# Antibody Fv variants against a cupin domain-containing protein

The starting design was an antibody Fv modelled on a cupin domain-containing protein, with the first light-chain loop lying across the target's strands and the third heavy-chain loop against neighbouring loops. All structures and outcomes here were computed, and none was tested experimentally.

Target sequence: MPIIRLYTGDDGQSHIEELDLESHPELAALQSTTGIVFRRVEPGYFSDWHCAPRRQFVITLEGEVEIGLGDGTVHRFGPGHATLAEDLTGQGHTTRAVGDRPRLTATVPLDG

Starting Fv: VH: EVQLVQSGAEVKKPGESLKISCKGSGYTFTDYWIGWVRQMPGKGLEWMGIIHAGESVIRYSPSFQGQVTISADKSITTAYLQWSSLKASDTAMYYCARSIGKDDVFEFGLWGQGTLVTVSS VL: DIVMTQTPLSSPVTLGQPASISCRSSQSLFQFDYGDLLSWLQQRPGQPPRLLIYEASNRASGVPDRFSGSGAGTDFTLKISRVEAEDVGVYYCMQYQNTTPTFGGGTKVEIK

Predicted structure:
Amino acid sequence: MPIIRLYTGDDGQSHIEELDLESHPELAALQSTTGIVFRRVEPGYFSDWHCAPRRQFVITLEGEVEIGLGDGTVHRFGPGHATLAEDLTGQGHTTRAVGDRPRLTATVPLDG
Amino acid sequence: EVQLVQSGAEVKKPGESLKISCKGSGYTFTDYWIGWVRQMPGKGLEWMGIIHAGESVIRYSPSFQGQVTISADKSITTAYLQWSSLKASDTAMYYCARSIGKDDVFEFGLWGQGTLVTVSS
Amino acid sequence: DIVMTQTPLSSPVTLGQPASISCRSSQSLFQFDYGDLLSWLQQRPGQPPRLLIYEASNRASGVPDRFSGSGAGTDFTLKISRVEAEDVGVYYCMQYQNTTPTFGGGTKVEIK
């Protein structure tokens, strides 16, 4: 599925879950947001360990990202993927812009 | 109507225990993060820790880890800050603060009135 | 811990004139999917702190537009375009780039 959920498990670590519209009908309903912001970063840009500061969708429009988790795994996503970032506590994750093209994202903070 | 109301001022001696409270009203208590902030007399602000009232997820500042206990009782919509043995250096104003929304953690948009704790012999 | 340094320590201002408060962090507050994670708080005499600005430049609900935040990375500024008597107090920056928020030492704004 092109939609993933990044969340904090009971172990204090960030985990990835695939979200399916059939099992997650709330994704098809109108959600309140504070707005939308577009950002571009060059390949190789690295954000070291951090948590999501709030629940938000991050939609990849161009370029690719690697999300690093506490278990040492690395997960790569490209255009057409969306991440529901909600790992608000714990160790968090790392984020690296990868590939040949700049990473262009649309970030949509939720306003629940 | 949405508010945080803290317990009244306390005058204590070193070695005594203390539990101060922060009651949330006018909103769904279990949906929000509550942080605790210390302000020593004539000094700035220090973040002590935070709790998610519904999930009871707690995080302490390294400076306060093991020095205080943060808790919540969702049946009475109240967060707590607790010392097992007070020191004179614990004399300060203590604030509780709630996140702006249920989807953010550290953007403290709602504050209690403060609880003055005085610890002296 | 990320150290936050505020200048000036005191800012006496004539009513109706602008004020500018600086905040510098020991490391970048930018998270490329989230922006610059810095808040500005106001504490009037005898009152609890009040959120003015979050994410470096967003005014919190109910905050007058004479307050504005700017800056990025490690250097941030709070401006008051025209100081009013009610603006007397101490102003703090707070970073929340990681899971351990830290505050600047404060800047006192007073009427001269």

HC and LC mark the binder's heavy and light chains. Numbering runs sequentially along each chain and follows no antibody scheme.

In CDR-L1, LC Phe30 through Tyr34 covered a surface that included target Tyr45, His50 and Gln56, while LC Asp33 formed a salt bridge with target Arg103. In CDR-H3, HC Asp103 paired with target Arg55. HC Glu107 and LC Glu55 both bridged to target Arg54, and HC Trp33 rested against target Thr89.

Each mutant was built on, and compared with, the best design up to that point, called the baseline.

## CDR-H3 and the target's C-terminus

The first mutant modelled was HC D103S, and it appeared to enhance binding. The aspartate had made a salt bridge and a backbone hydrogen bond with target Arg55, touched Leu110 and bonded to the backbone of Gly112. Serine kept this arrangement, with a hydrogen bond replacing the salt bridge. A compact polar group probably mattered more here than a negative charge. The change was carried forward.

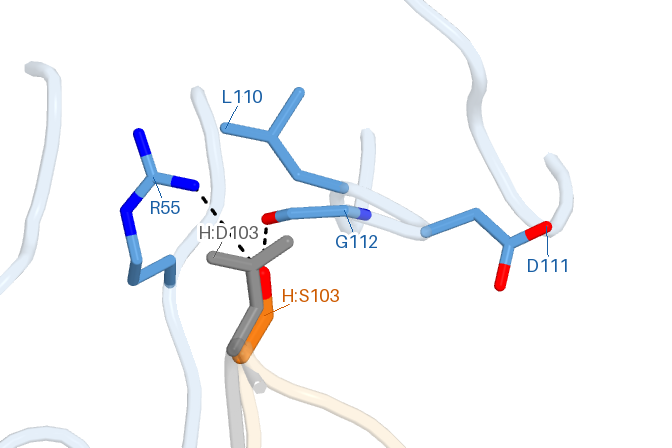
HC D103S beside target Arg55, Leu110 and Gly112, with the old side chain in gray, the new one in orange and target residues in blue. In every panel, a dashed line is a polar contact in that particular model; the text follows the consensus of the predictions, so the two can differ.

Predicted binding after HC K102Y was worse than the baseline's. Lysine had leaned on target Gly112, the terminal residue. Tyrosine did too, and both it and HC Ser103 gained backbone hydrogen bonds to that glycine. The contacts did not explain the decline, though a positive charge may suit the target's acidic chain end. Lysine stayed.

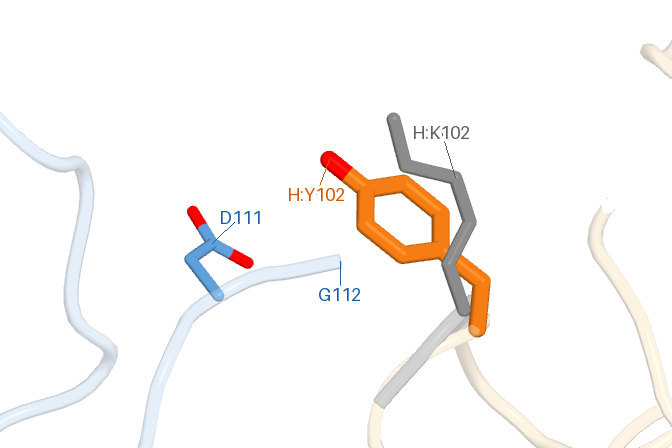
HC K102Y near target Asp111 and Gly112.

With HC S103L, engagement of the target was expected to be severely impaired. Serine had hydrogen bonded to target Arg55 and Gly112, whereas the leucine mutant could not be placed reliably. Leucine is branched and lacks the polar group that serine and aspartate share, which may have made it a poor fit. Serine was retained.

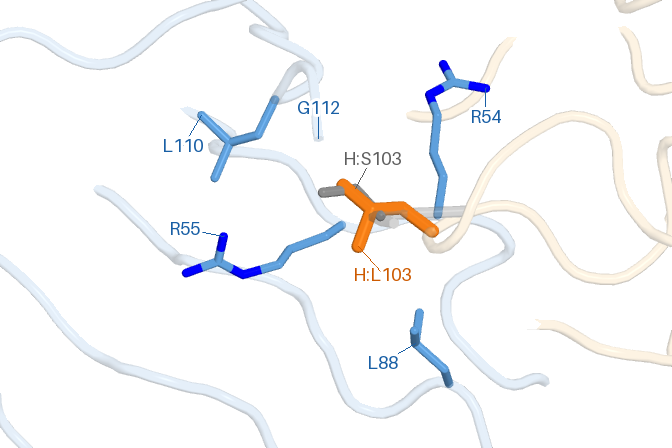
HC S103L among target Arg54, Arg55, Leu110 and Gly112.

## CDR-L1 around target His50 and Pro53

Modelling LC Y34K suggested a large loss of binding. Tyrosine had lain against target His50, Ala52, Pro53, Gln56 and Ala85, but lysine gave no dependable structure for comparison. Bringing a positive charge near target Arg39 and Arg54 was one plausible cause. The change was dropped.

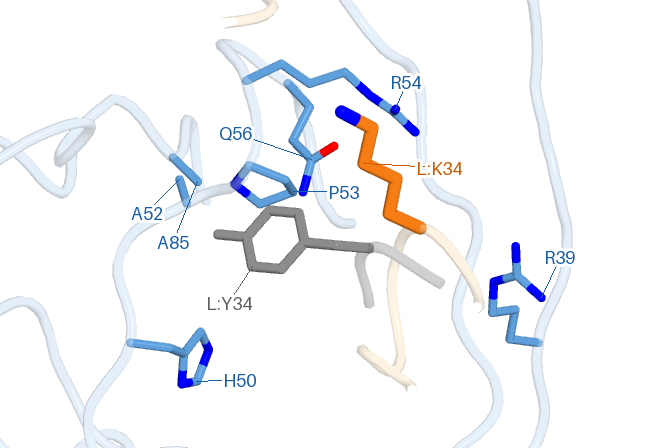
LC Y34K with target Arg39, His50, Pro53, Arg54 and Gln56.

Computed binding after LC Y34S was better than the baseline's. Of the ring's contacts, serine kept only target Pro53, but it hydrogen bonded to Gln56 and, through its backbone, to Arg39. Nearby bonds rearranged: LC Gln31 switched from target His50 to the Cys51 backbone, and HC Val105 and LC Asp33 lost backbone bonds to target Pro53 and Gln56, respectively. A small hydroxyl side chain seemed to suit this partly polar site. This mutant became the baseline.

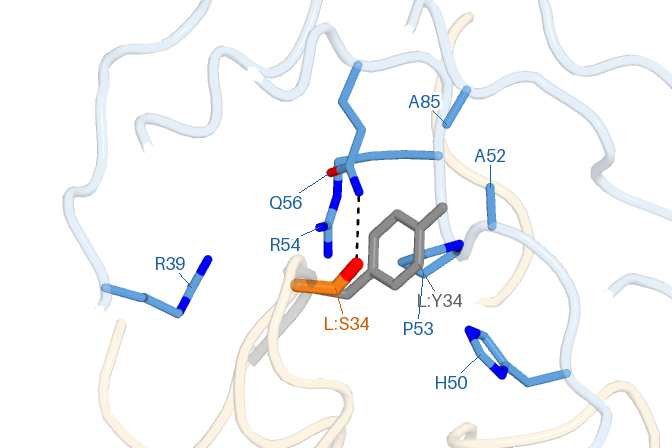
LC Y34S with target Arg39, Pro53, Gln56 and Ala85.

When the binder took on LC Q31L, its predicted engagement was preserved. Leucine gave up glutamine's hydrogen bond to the backbone of target Cys51 but still sat against His50, suggesting that the bond contributed little. With no clear gain, glutamine stayed.

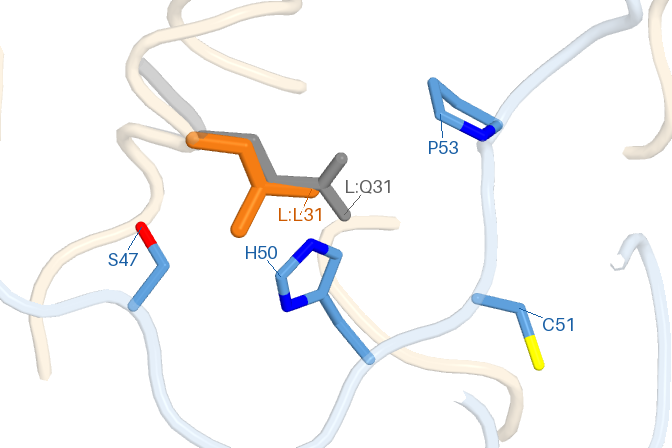
LC Q31L near target Ser47, His50 and Cys51.

## The heavy chain at target Leu88 and Thr89

HC R59N was modelled next and appeared to leave binding unaffected. Arginine had come to touch target Thr89 in this baseline, while asparagine made no persistent contact. That touch was probably dispensable, and the baseline stood.

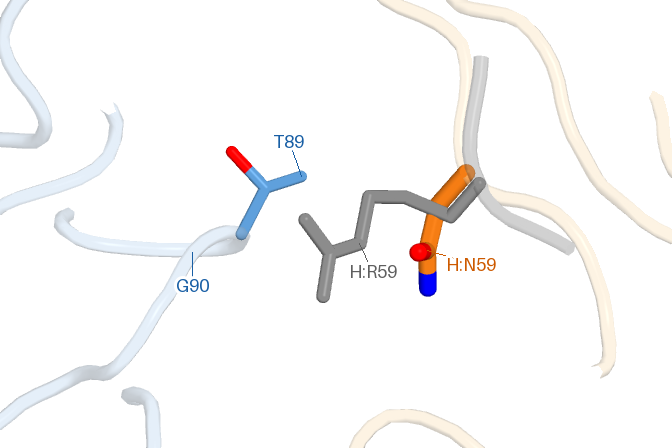
HC R59N near target Thr89 and Gly90.

After HC D104E, predicted binding fell far below the baseline's. Aspartate had only grazed target Pro53 and Arg54, whereas glutamate formed a backbone hydrogen bond with Leu88. Next door, HC Ser103 left target Arg55 for Pro53 and Leu88. The charge was unchanged, so the extra methylene seemingly drew CDR-H3 out of its backbone pairing. Aspartate was kept.

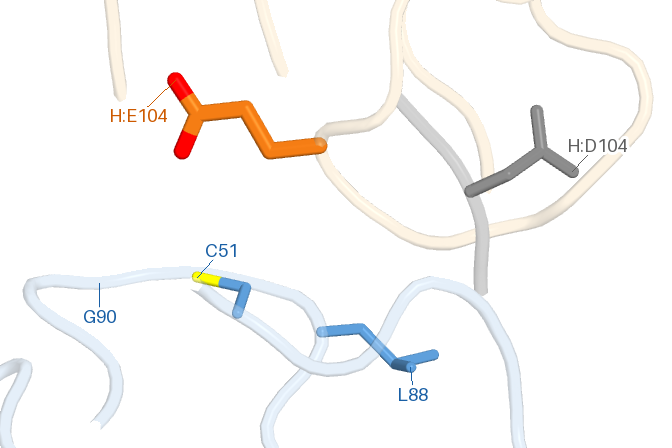
HC D104E with target Cys51, Leu88 and Gly90, the old binder laid onto the new pose.

## The light chain near target Arg39 and Arg54

With LC S34L, engagement was expected to be greatly impaired. Serine had hydrogen bonded to target Gln56, which a leucine side chain cannot do. No trustworthy pose emerged, so crowding of a polar site was only a possible explanation. The mutant was set aside.

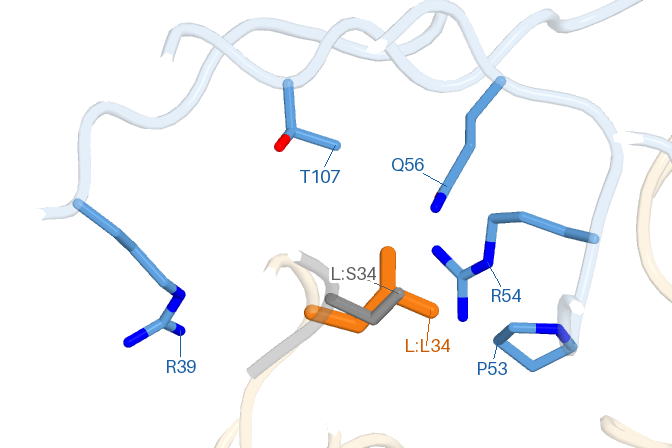
LC S34L among target Arg39, Pro53, Gln56 and Thr107.

The model of LC S34E pointed to much weaker binding. Glutamate kept the backbone bond to target Arg39 and the contact with Pro53, but lost serine's bond to Gln56. The nearby target arginines apparently did not compensate for fitting a longer, charged group into this spot. Serine remained.

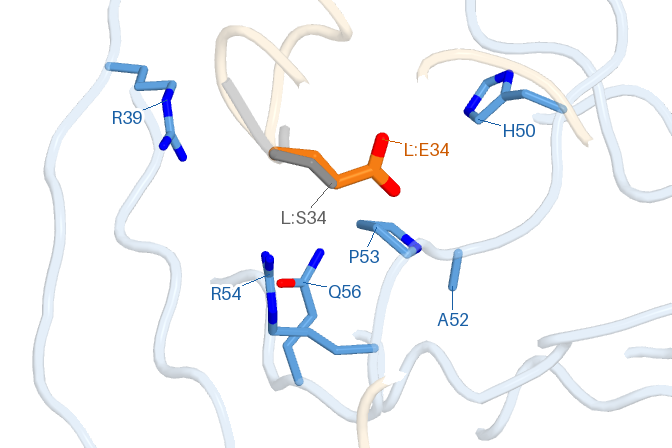
LC S34E with target Arg39, Pro53, Arg54 and Gln56.

Binding after LC E55W was computed to be worse than the baseline's. Glutamate had formed a salt bridge with target Arg54. Tryptophan still lay against that arginine and also reached Val37 and Pro109, but the added nonpolar contact seemed a poor trade for the charge pair. Glutamate was kept.

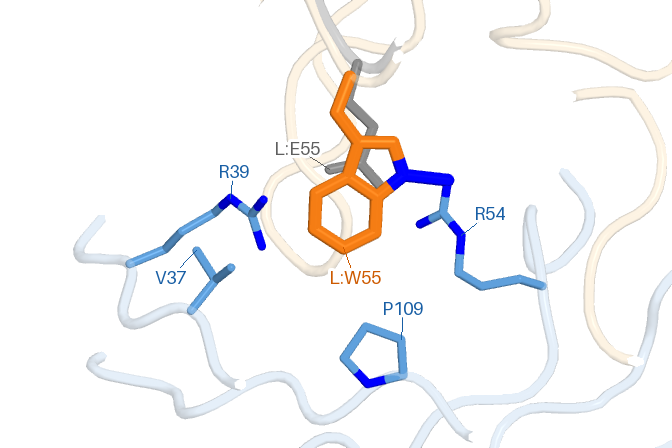
LC E55W beside target Val37, Arg54 and Pro109.

## CDR-L1 and CDR-H1

Once the binder took on LC F32S, its engagement was predicted to be enhanced. Phenylalanine had touched target Val41, Tyr45, Thr95, Arg96, Ala97 and Arg103. Serine retained only Val41 and Tyr45, adding a hydrogen bond from its own backbone to Tyr45. Removing the ring may have let the loop settle more comfortably against the strands. The change joined the baseline.

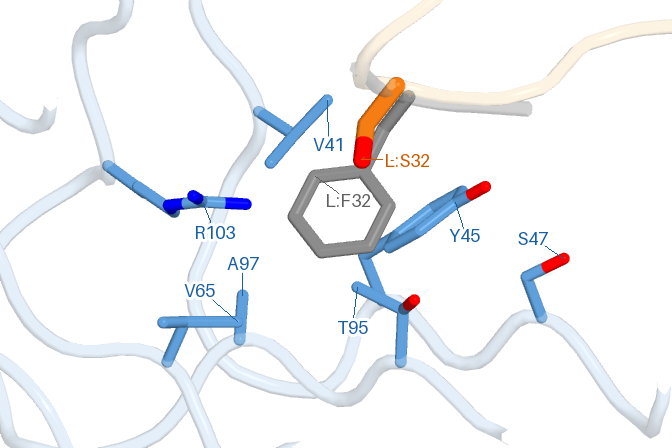
LC F32S with target Val41, Tyr45, Thr95 and Arg103.

In the model, HC W33I appeared to impair binding. Tryptophan had rested on target Thr89, while the smaller isoleucine found no lasting partner. New contacts elsewhere, including HC Val57 against Thr89, apparently could not replace the broad indole ring. Tryptophan stayed.

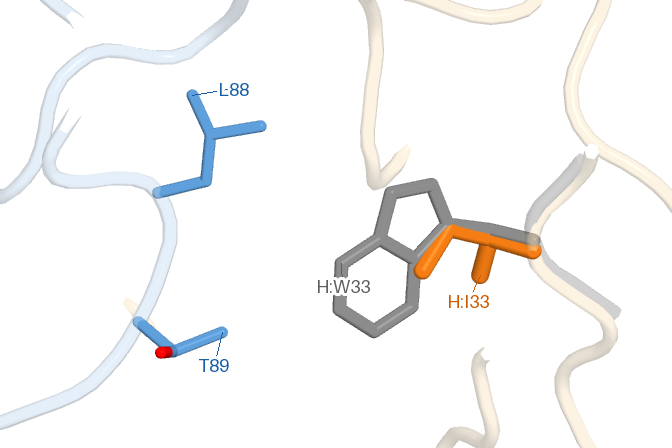
HC W33I near target Leu88 and Thr89.

Predicted binding after LC Q31S was weaker than the baseline's. Glutamine had lain against target His50, whereas serine merely brushed Arg39 and Tyr45. Since leucine had earlier kept the His50 contact without penalty, reach probably counted for more than polarity here. The change was not kept.

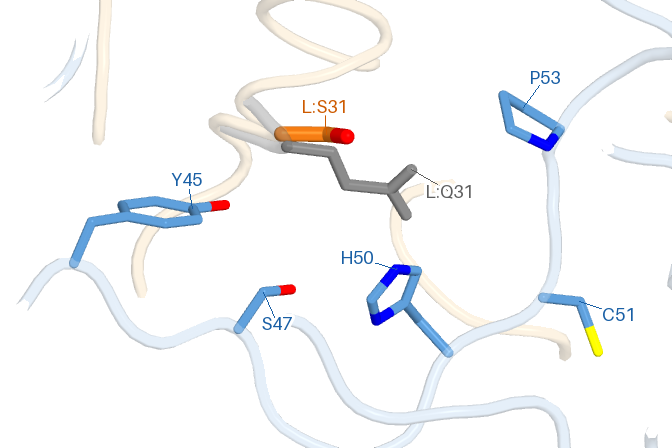
LC Q31S with target Tyr45, Ser47 and His50.

With LC S34W, engagement was expected to be impaired. Tryptophan covered target Ala52, Pro53, Gln56 and Ala85, much as tyrosine had, but lacked serine's hydrogen bonds to Arg39 and Gln56. LC Asp33 also lost its backbone bond to target Thr107. Flat rings may recover some binding through surface contact, which would explain a milder penalty than with lysine, leucine or glutamate. Serine was retained.

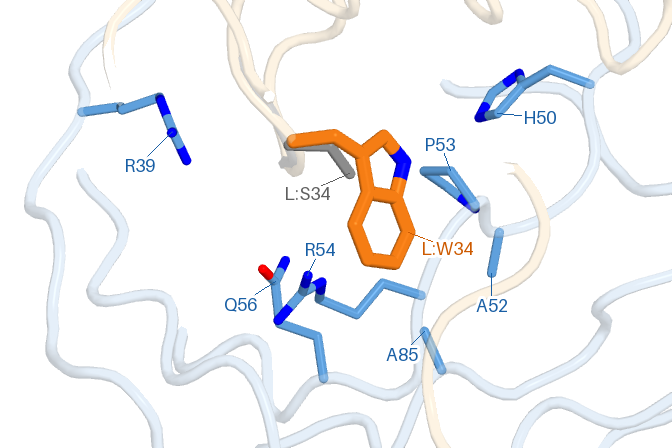
LC S34W among target Ala52, Pro53, Gln56 and Ala85.

## The light chain facing target Pro53 and Arg54

Modelling LC Y96Q indicated a large drop in binding. This CDR-L3 tyrosine had only skimmed target Arg54, and glutamine held no stable contact. Yet the binder shifted on the target, and HC Ser103 lost its bonds to target Arg55 and Leu110. The ring may have supported the neighbouring binder loops. The baseline was unchanged.

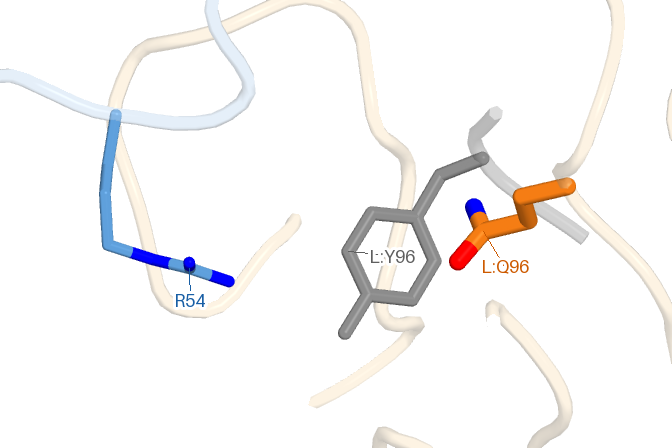
LC Y96Q near target Arg54.

Computed binding after LC L37R was far worse than the baseline's. Leucine had made a nonpolar contact with target Pro53, whereas arginine put a positive charge close to Arg54. HC Ser103 again lost its hold on target Arg55 and Leu110, suggesting that repulsion had disturbed CDR-H3 as well. Leucine stayed.

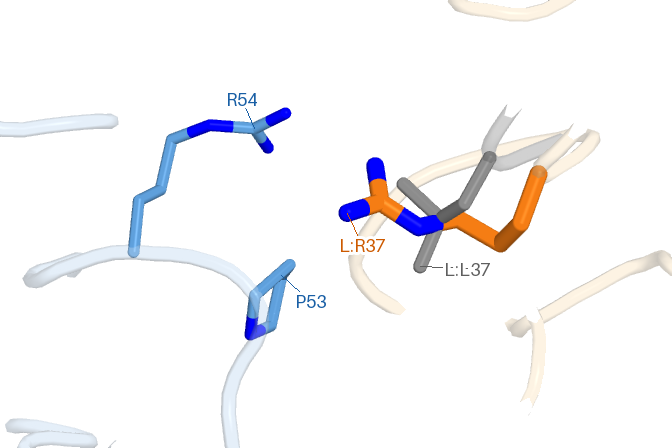
LC L37R beside target Pro53 and Arg54.

## The interface as a whole

The best design overall carried HC D103S and LC F32S/Y34S. It was predicted to bind far better than the start, and its interface was modelled with confidence.

Final Fv: VH: EVQLVQSGAEVKKPGESLKISCKGSGYTFTDYWIGWVRQMPGKGLEWMGIIHAGESVIRYSPSFQGQVTISADKSITTAYLQWSSLKASDTAMYYCARSIGKSDVFEFGLWGQGTLVTVSS VL: DIVMTQTPLSSPVTLGQPASISCRSSQSLFQSDSGDLLSWLQQRPGQPPRLLIYEASNRASGVPDRFSGSGAGTDFTLKISRVEAEDVGVYYCMQYQNTTPTFGGGTKVEIK

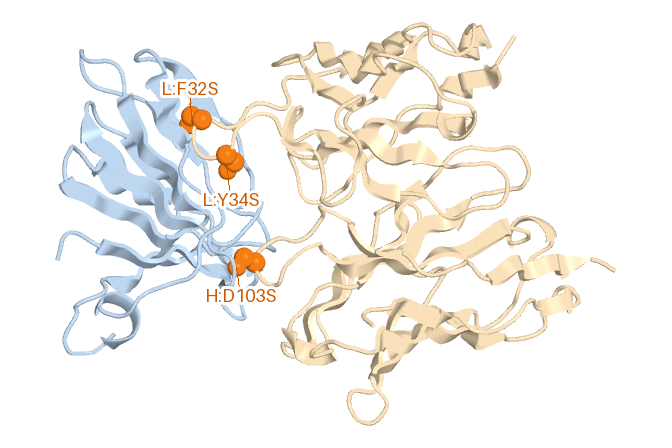
The final complex, with the target in pale blue, the binder in pale orange and side chains that differ from the start as orange spheres.

The predictions favored small polar side chains where the binder's backbone hydrogen bonded to the target: serine at HC 103 against target Arg55, at LC 32 against Tyr45, and at LC 34 against Arg39 and Gln56. LC Asp33 and HC Glu107 supplied salt bridges to target Arg103 and Arg54, although neither was varied.

Around that core, the predictions preferred an acid at LC 55 for target Arg54, leucine at LC 37 for Pro53, enough length at LC 31 to reach His50, and tryptophan at HC 33 for Thr89. They also favored keeping HC Lys102, HC Asp104 and LC Tyr96 despite their modest direct contacts, while HC 59 tolerated asparagine.

The changes to avoid, by these predictions, were added bulk at HC 103, LC 32 or LC 34, a long side chain of either charge at LC 34, a positive charge beside target Arg54, and anything that pulled HC Ser103 away from the backbone of target Arg55.